The target is a VapC family toxin from a type II toxin-antitoxin system of a Candidatus Lokiarchaeota archaeon. The sequence shown may be just one domain of the protein.

Target sequence: MLLTIDSQIWIYYFDPNAKENKNVEKWFEGILAKEEIMLSSIIPLEVAHNLYAVPDLDKLSTENLILKWVTQENITFIPVDTNIMLLALELLKANRSKGIGGRDCLILASMLAKDVEALVTHDKNLLKITSLLRIDPVFVPPLILNKGEEFNDSTFVSKKN

The site is a largely helical surface that mixes hydrophobic, polar and charged side chains. The binder is a 63-residue minibinder with three helices.

Starting design: NELYDLLDAINAELERLYKDGDASQEEIMALKKRMVEVVKAINKAEGNSHASMQKFKKRYGRR

Here is the predicted structure of the unmutated complex.
């Protein structure tokens, strides 16, 4: 299955102090070896930006982790070109009232340009995008929302503790 | 392992260049390109499994 994995899921994967780390690591056991992953080129930069803010991770160690990650044979990066940027701007216009930011729209535009229909995310706003297959590996078992299926806030389980 | 020793040596050289402050961006990028080739060789030797990533996280993640 062709996946785009949101920056926050990668951040949980790399941050051993994140409450979500264990659930995400367990989900990744079956994924990194088997699934084809396509990511916007902004995702590794976004991940690095957030990991640099973690006090326990030094910047050179963060770069090594990101380098190991981005050199995996089953991971392909989608460069940003004019067509993807124009698509991202249209998505931003259509989705700005839904709490979806410009970086998210660039990720979504890259997915559309490469026909990636599965988004792995823990963002409630992205989970509401019914045109996608959505997977949230923070839940146990992972939450899977097929195309057309609505995200129901009453089924959401908080991971604050 | 010889590949991990080489990676550690490259990381040590990068730290030295950053500390000295005199290194050009070209010099830093040349070392990073070597770093990429070493990591690719590690990926091939270990495969692209979760276990290989967990080894990296243990060695270079935190502490």
């Amino acid at each position: 299955m062709l996946l785009t994995i949101d920056s926050q899921i990668w951040i949980y994967y790399f941050d051993p102090n994140a409450k979500e780390n264990k659930n995400v690591e367990k989900w990744f056991e079956g994924i990194l070896a088997k699934e084809e992953i396509m990511l916007s080129s902004i995702i590794p930069l976004e991940v690095a930006h957030n990991l640099y803010a973690v006090p326990d991770l030094d910047k050179l160690s963060t770069e090594n982790l990101i380098l190991k990650w981005v050199t995996q044979e089953n991971i392909t990066f989608i460069p940003v070109d004019t067509n993807i940027m124009l698509l991202a701007l249209e998505l931003l216009k259509a989705n700005r009232s839904k709490g979806i930011g410009g970086r998210d729209c660039l990720i979504l535009a890259s997915m559309l340009a490469k026909d990636v229909e599965a988004l792995v995310t823990h963002d409630k706003n992205l989970l509401k995008i019914t045109s996608l297959l959505r997977i949230d590996p923070v839940f146990v078992p992972p939450l899977i929302l097929n195309k057309g299926e609505e995200f129901n806030d009453s089924t959401f389980v908080s991971k604050k503790n | 392992n010889e590949l991990y020793d080489l990676l550690d040596a490259i990381n040590a050289e990068l730290e030295r260049l950053y500390k000295d402050g005199d290194a050009s961006q070209e010099e830093i990028m040349a070392l990073k390109k070597r770093m990429v080739e070493v990591v690719k060789a590690i990926n091939k030797a270990e495969g692209n499994s979760h276990a290989s990533m967990q080894k990296f996280k243990k060695r270079y993640g935190r502490r």

At the start, binder helices 1 and 2 lie along the target stretch from Leu60 to Thr71, while helix 3 meets both that stretch and target Tyr13, Phe14 and Glu25. All structures and outcomes here are computed, with binding judged from predicted interfaces rather than measured.

## Design 1: K57M

What happens when K57M removes a positive charge from helix 3?

Prediction: The modelled interface is about as good as before. Binder Lys57 forms a salt bridge with target Glu25 and a hydrogen bond to the backbone of target Tyr13. Methionine gives these up, stays against target Tyr13 and Leu65, and adds Phe14. Hydrophobic contact seems to repay the polar losses. The starting design stays.

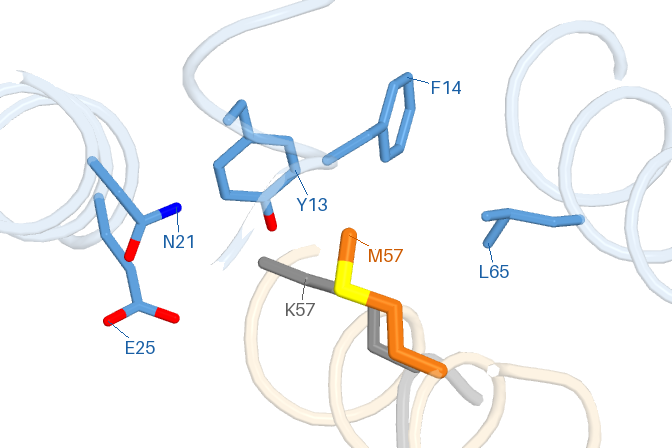
K57M, with the old side chain in gray, the new one in orange, and target Tyr13, Phe14, Glu25 and Leu65 in blue. In every panel, a dashed line is a polar contact in that particular model; the discussion ignores those that don't recur across predictions.

## Design 2: N11E + R62Y

How does N11E + R62Y fare, editing helix 1 and the tail together?

Prediction: Predicted affinity holds level. Binder Asn11 hydrogen-bonds to target Asn64, which glutamate only grazes. Binder Tyr62 leaves the arginine's contact with target Pro16 for a patch including Phe14, Leu57 and Leu65, and hydrogen-bonds to target Thr62. A loss and a gain may cancel. Neither edit is kept.

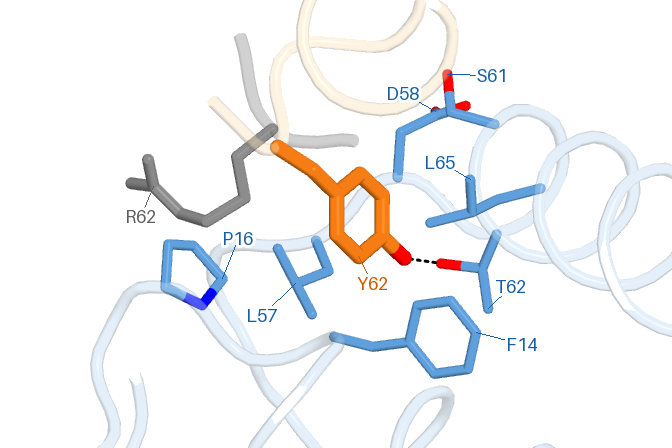
R62Y with target Phe14, Pro16, Leu57, Thr62 and Leu65.

## Design 3: F56P + Y60W

What does F56P + Y60W do in helix 3?

Prediction: The modelled interface deteriorates. Binder Phe56 originally rests against target Asn64 and Lys68, and binder Tyr60 meets target Ser61 and Asn64. The edited binder cannot be placed reliably. Proline may disrupt the helix, or tryptophan may be too bulky, and the pair cannot tell us which. Both are dropped.

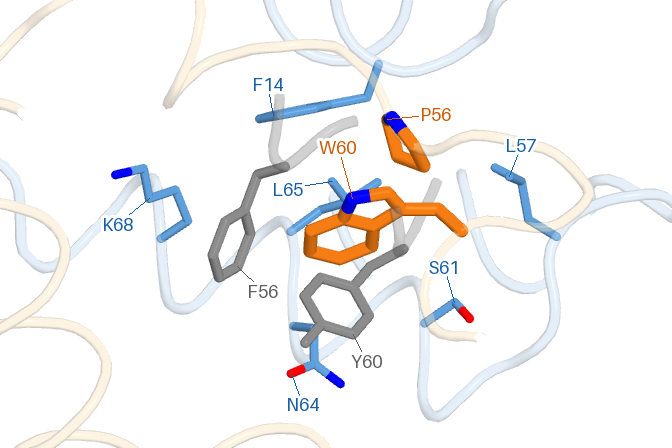
F56P + Y60W laid onto the earlier design's pose, with target Ser61, Asn64, Leu65 and Lys68.

## Design 4: E15D

Does it matter if E15D shortens an acidic side chain in helix 1?

Prediction: There is little change in predicted affinity. Glutamate and aspartate both touch target Leu60, so the extra length appears unimportant. The starting design remains the best design so far.

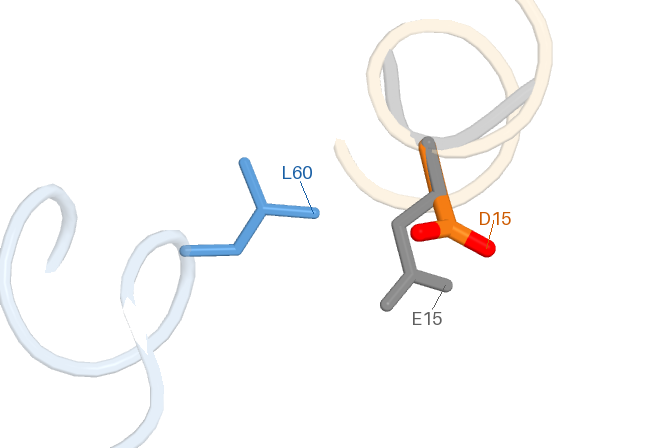
E15D beside target Leu60.

## Design 5: N43Q + N48Y

What follows from N43Q + N48Y, in helix 2 and the loop after it?

Prediction: Predicted affinity decreases. Binder Asn43 hydrogen-bonds to target Lys68 and Thr71, whereas binder Asn48 only brushes target Ala33. With both replaced, the binding arrangement is uncertain. Disturbed hydrogen bonds are a plausible cause, though the tyrosine could contribute. The pair is set aside.

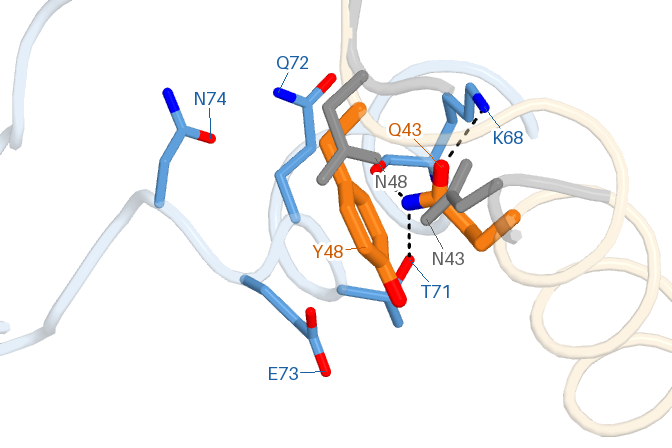
N43Q + N48Y with target Lys68, Thr71, Gln72 and Asn74.

## Design 6: Q54M

What if Q54M puts a nonpolar side chain on helix 3?

Prediction: The modelled interface improves. Binder Gln54 hydrogen-bonds to target Glu25, while methionine simply lies against it. Elsewhere, binder Leu14 takes over from Glu15 in touching target Leu60. The hydrogen bond may be worth little in competition with water. Q54M is carried forward.

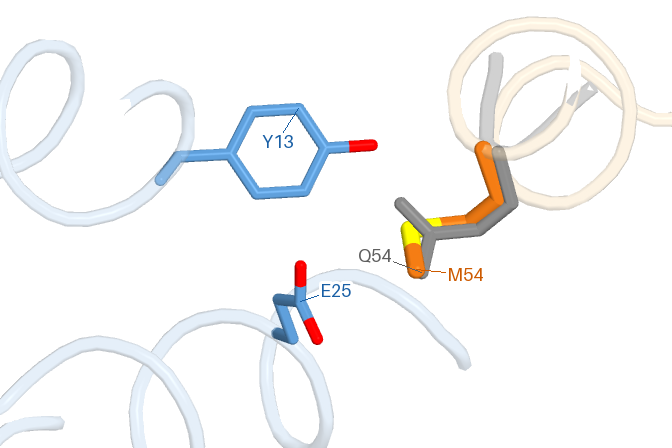
Q54M near target Tyr13 and Glu25.

## Design 7: G21P

What comes of G21P, in the loop between helices 1 and 2?

Prediction: Predicted affinity increases greatly. Neither glycine nor proline makes a lasting contact with the target. Elsewhere, binder Tyr18 gains a hydrogen bond to target Glu63 and binder His50 reaches target Leu32, while some contacts near the binder's C-terminus disappear. Proline restricts the backbone, so it may help by setting how the helices lie. G21P is kept.

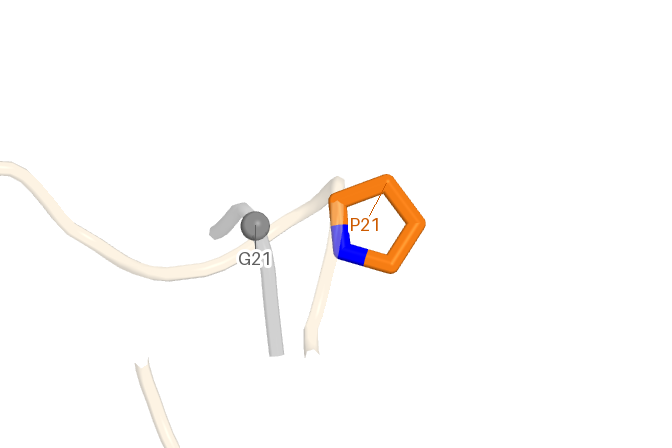
G21P, with no target residue close enough to be drawn.

## Design 8: L14A

How does the design respond when L14A trims a side chain in helix 1?

Prediction: The modelled interface deteriorates. Alanine still touches target Leu60, as leucine does, and nearby contacts reshuffle. The smaller side chain probably covers that hydrophobic residue less well, or gives the binder's own helices less support. Binder Leu14 stays.

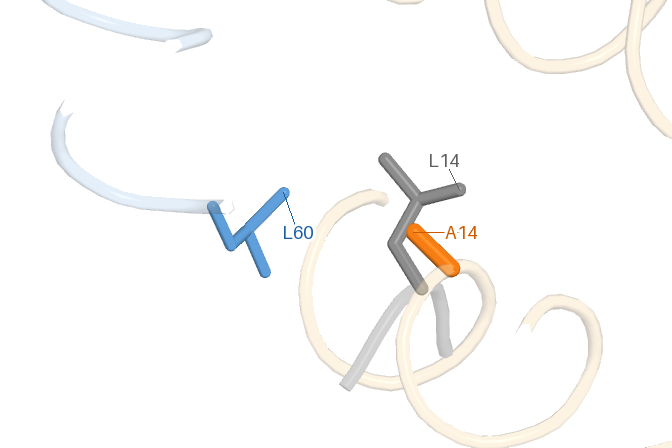
L14A beside target Leu60.

## Design 9: N48P

What does N48P do in the loop before helix 3?

Prediction: Predicted affinity is essentially unchanged. Proline trades a glancing contact with target Ala33 for a place against Asn74. Binder Glu46 gains a salt bridge to target Lys68 and binder Asn43 bonds to that lysine's backbone, but binder His50 loses target Leu32. The shifts apparently bring no net benefit, and this design is not adopted.

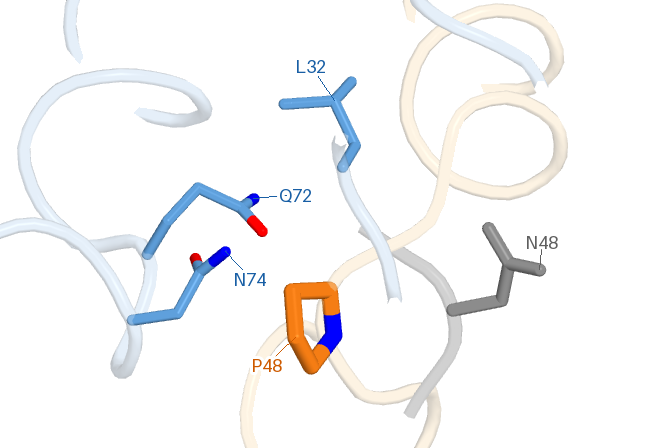
N48P, with the old binder laid onto the new pose, near target Leu32, Gln72 and Asn74.

## Design 10: N48P + K57M

What happens when N48P + K57M are made together?

Prediction: Predicted affinity increases. Binder Pro48 again meets target Asn74, and the new bonds to target Lys68 return. Binder Met57 exchanges the lysine's polar bonds for contact with target Phe14, while binder Met54 reaches target Tyr13. Neither edit helps alone, which suggests cooperation, although K57M alone is tested only on the starting design. Both are carried forward.

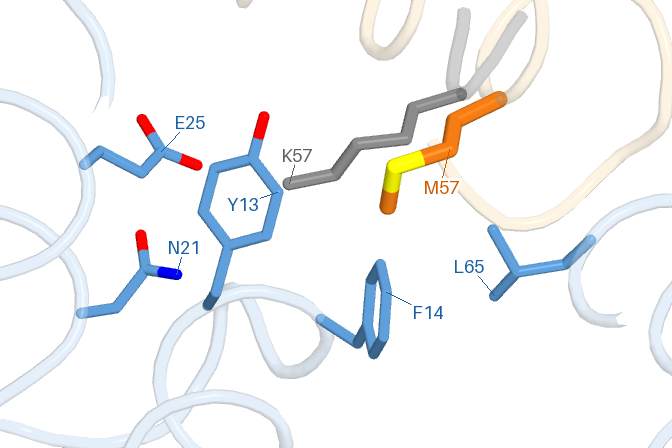
K57M among target Tyr13, Phe14, Glu25 and Leu65.

## Design 11: M54L

Does a branched side chain, from M54L, make a difference in helix 3?

Prediction: The modelled interface holds steady. Leucine loses the methionine's contact with target Tyr13 and finds no consistent partner. Binder Met57 picks up that tyrosine, perhaps compensating. Binder Met54 is retained.

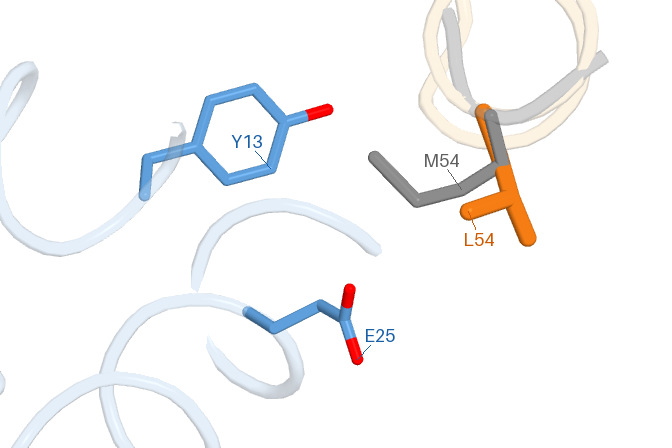
M54L with target Tyr13 and Glu25.

## Design 12: Y18E

What if Y18E swaps an aromatic ring for an acid in helix 1?

Prediction: The modelled interface improves. Binder Tyr18 leans on target Glu63 and hydrogen-bonds to it, whereas glutamate only skims target Leu60. Among other shifts, binder Met35 moves from target Asn64 to Glu63, and binder Phe56 gains target Leu65. The glutamate's own contacts do not explain the gain, so the effect may be indirect. Y18E joins the best design so far.

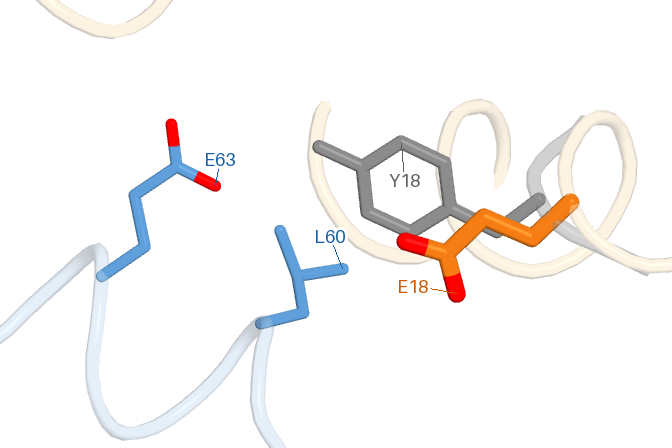
Y18E near target Leu60 and Glu63.

## Design 13: N43H + R62M

How does N43H + R62M fare, in helix 2 and the tail?

Prediction: Predicted affinity decreases sharply. In the best design so far, binder Asn43 hydrogen-bonds to target Lys68, Thr71 and Gln72, and binder Arg62 to target Thr62 and the Leu51 backbone. The edited binder has no dependable placement. Histidine may fit the asparagine's network poorly, but either edit could be responsible. Neither is kept.

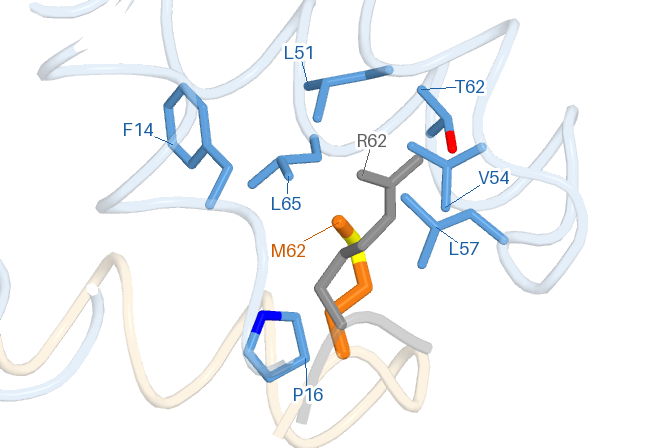
R62M with target Leu51, Leu57, Thr62 and Leu65.

## Design 14: M57Q

What does M57Q, a polar side chain of similar size, do in helix 3?

Prediction: The modelled interface deteriorates greatly. Binder Met57 sits against target Tyr13 and Phe14, while glutamine touches Leu65 instead. Binder Arg62 also loses its hydrogen bonds to target Leu51 and Thr62. Glutamine probably offers neither methionine's fit to the rings nor the original lysine's salt bridge. Methionine stays.

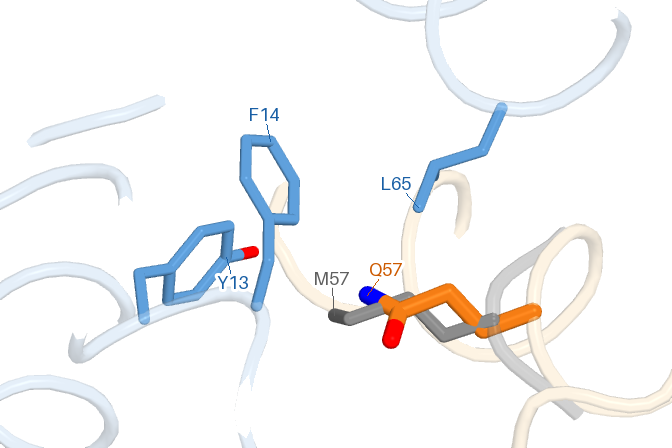
M57Q with target Tyr13, Phe14 and Leu65.

## Design 15: E46R

What follows when E46R reverses a charge in helix 2?

Prediction: There is a large decrease in predicted affinity. Binder Glu46 forms a salt bridge with target Lys68, but arginine finds no stable partner, and binder Phe56 and Arg62 lose contacts too. Replacing attraction to the lysine with a like charge is the probable cause. The edit is dropped.

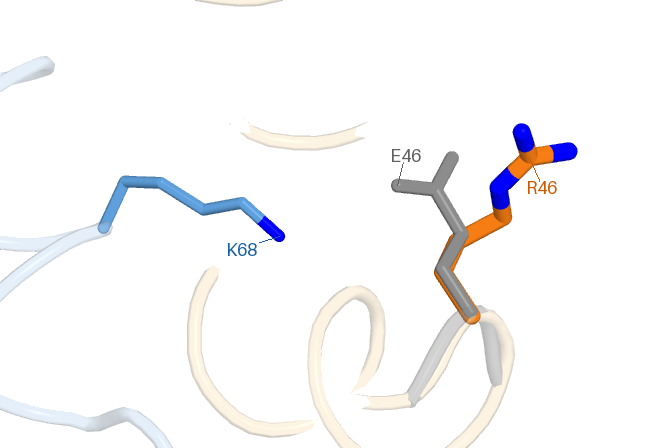
E46R beside target Lys68.

## Design 16: M35H

What happens when M35H brings a polar ring to helix 2?

Prediction: Predicted affinity stays about the same. Histidine keeps the methionine's contact with target Leu67 and swaps contact with Glu63 for a hydrogen bond to Asn64. The salt bridge from binder Lys32 to target Glu63 is lost, possibly offsetting that bond. Binder Met35 remains.

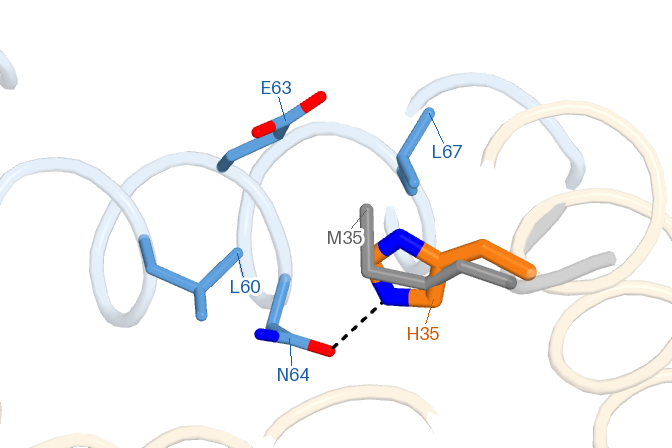
M35H with target Leu60, Glu63, Asn64 and Leu67.

## Design 17: V39M

What if V39M lengthens a side chain in helix 2?

Prediction: The modelled interface deteriorates severely. Binder Val39 nestles against target Leu67 and Lys68, and methionine keeps both while adding Asn64. The contacts alone do not explain the loss, though a longer side chain may crowd the closely spaced helices. Valine stays.

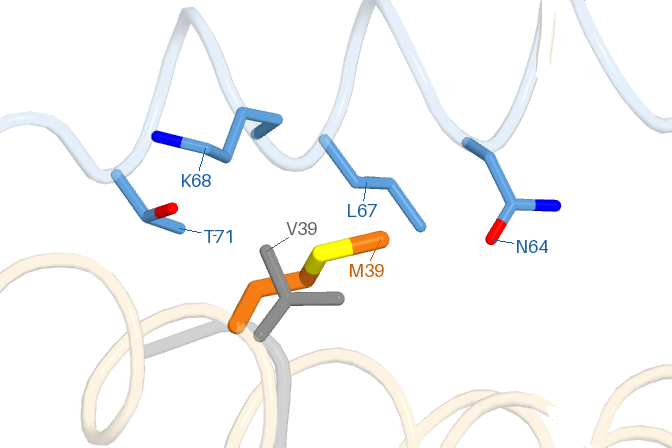
V39M with target Asn64, Leu67, Lys68 and Thr71.

## Design 18: V36W + R62I

How does V36W + R62I play out, adding hydrophobic surface to helix 2 and the tail?

Prediction: Predicted affinity hardly moves. Binder Trp36 touches target Leu67, as valine does. Binder Ile62 keeps target Leu65 but loses the arginine's hydrogen bonds and its reach to Leu51 and Leu57. Both positions may be tolerant, or the effects may cancel. Neither edit is adopted.

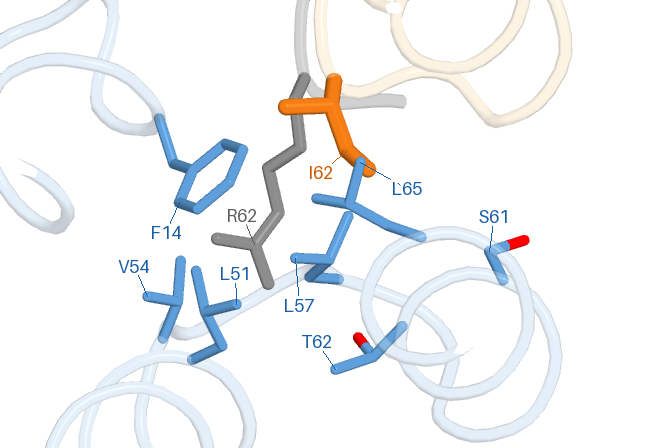
R62I with target Leu51, Leu57, Thr62 and Leu65.

## Design 19: F56M

What comes of F56M, which replaces a ring in helix 3 with a flexible chain?

Prediction: The modelled interface deteriorates. Both side chains touch target Asn64, Leu65 and Lys68, so the rigid ring may simply fill the space better. Binder Glu15 also comes near the like-charged target Asp58, and binder Asn11 loses target Leu60. Phenylalanine is retained.

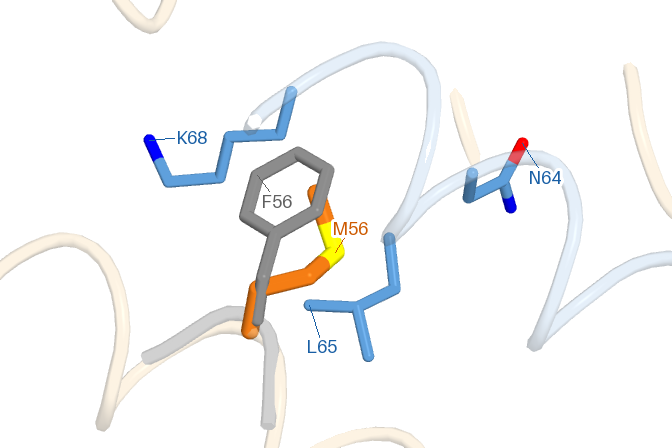
F56M with target Asn64, Leu65 and Lys68.

## What the target wants

The best design overall is design 12, carrying Y18E + G21P + N48P + Q54M + K57M. Its interface is modelled with confidence, and its predicted affinity is far above that of the start.

Final design: NELYDLLDAINAELERLEKDPDASQEEIMALKKRMVEVVKAINKAEGPSHASMMKFMKRYGRR

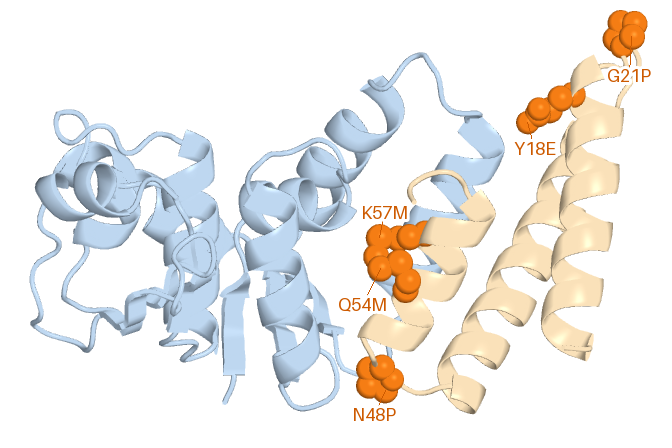
The whole final complex, with the target in pale blue, the binder in pale orange and the side chains that differ from the start as orange spheres.

The predictions favor a binder that surrounds target Lys68 with an acid at binder position 46, a compact valine at 39 and an aromatic ring at 56. Binder Asn43 adds hydrogen bonds there and looks worth preserving, though it is only ever edited in pairs.

Hydrophobic contact carries much of the rest. Binder Leu14 covers target Leu60, and binder Met57, favored together with Pro48, joins the unedited Met53 against target Tyr13 and Phe14. At the margins, the predictions favor methionine or leucine at binder position 54, glutamate over tyrosine at 18 and, strongly, proline at loop position 21. Binder positions 15 and 35 tolerate the edits tried, as do 11, 36 and 62 in certain pairs.

The predictions argue against a positive charge at binder position 46, a longer side chain at 39, glutamine at 57, alanine at 14 and loss of the ring at 56. They favor proline in the loops tested and give no support to placing it inside helix 3.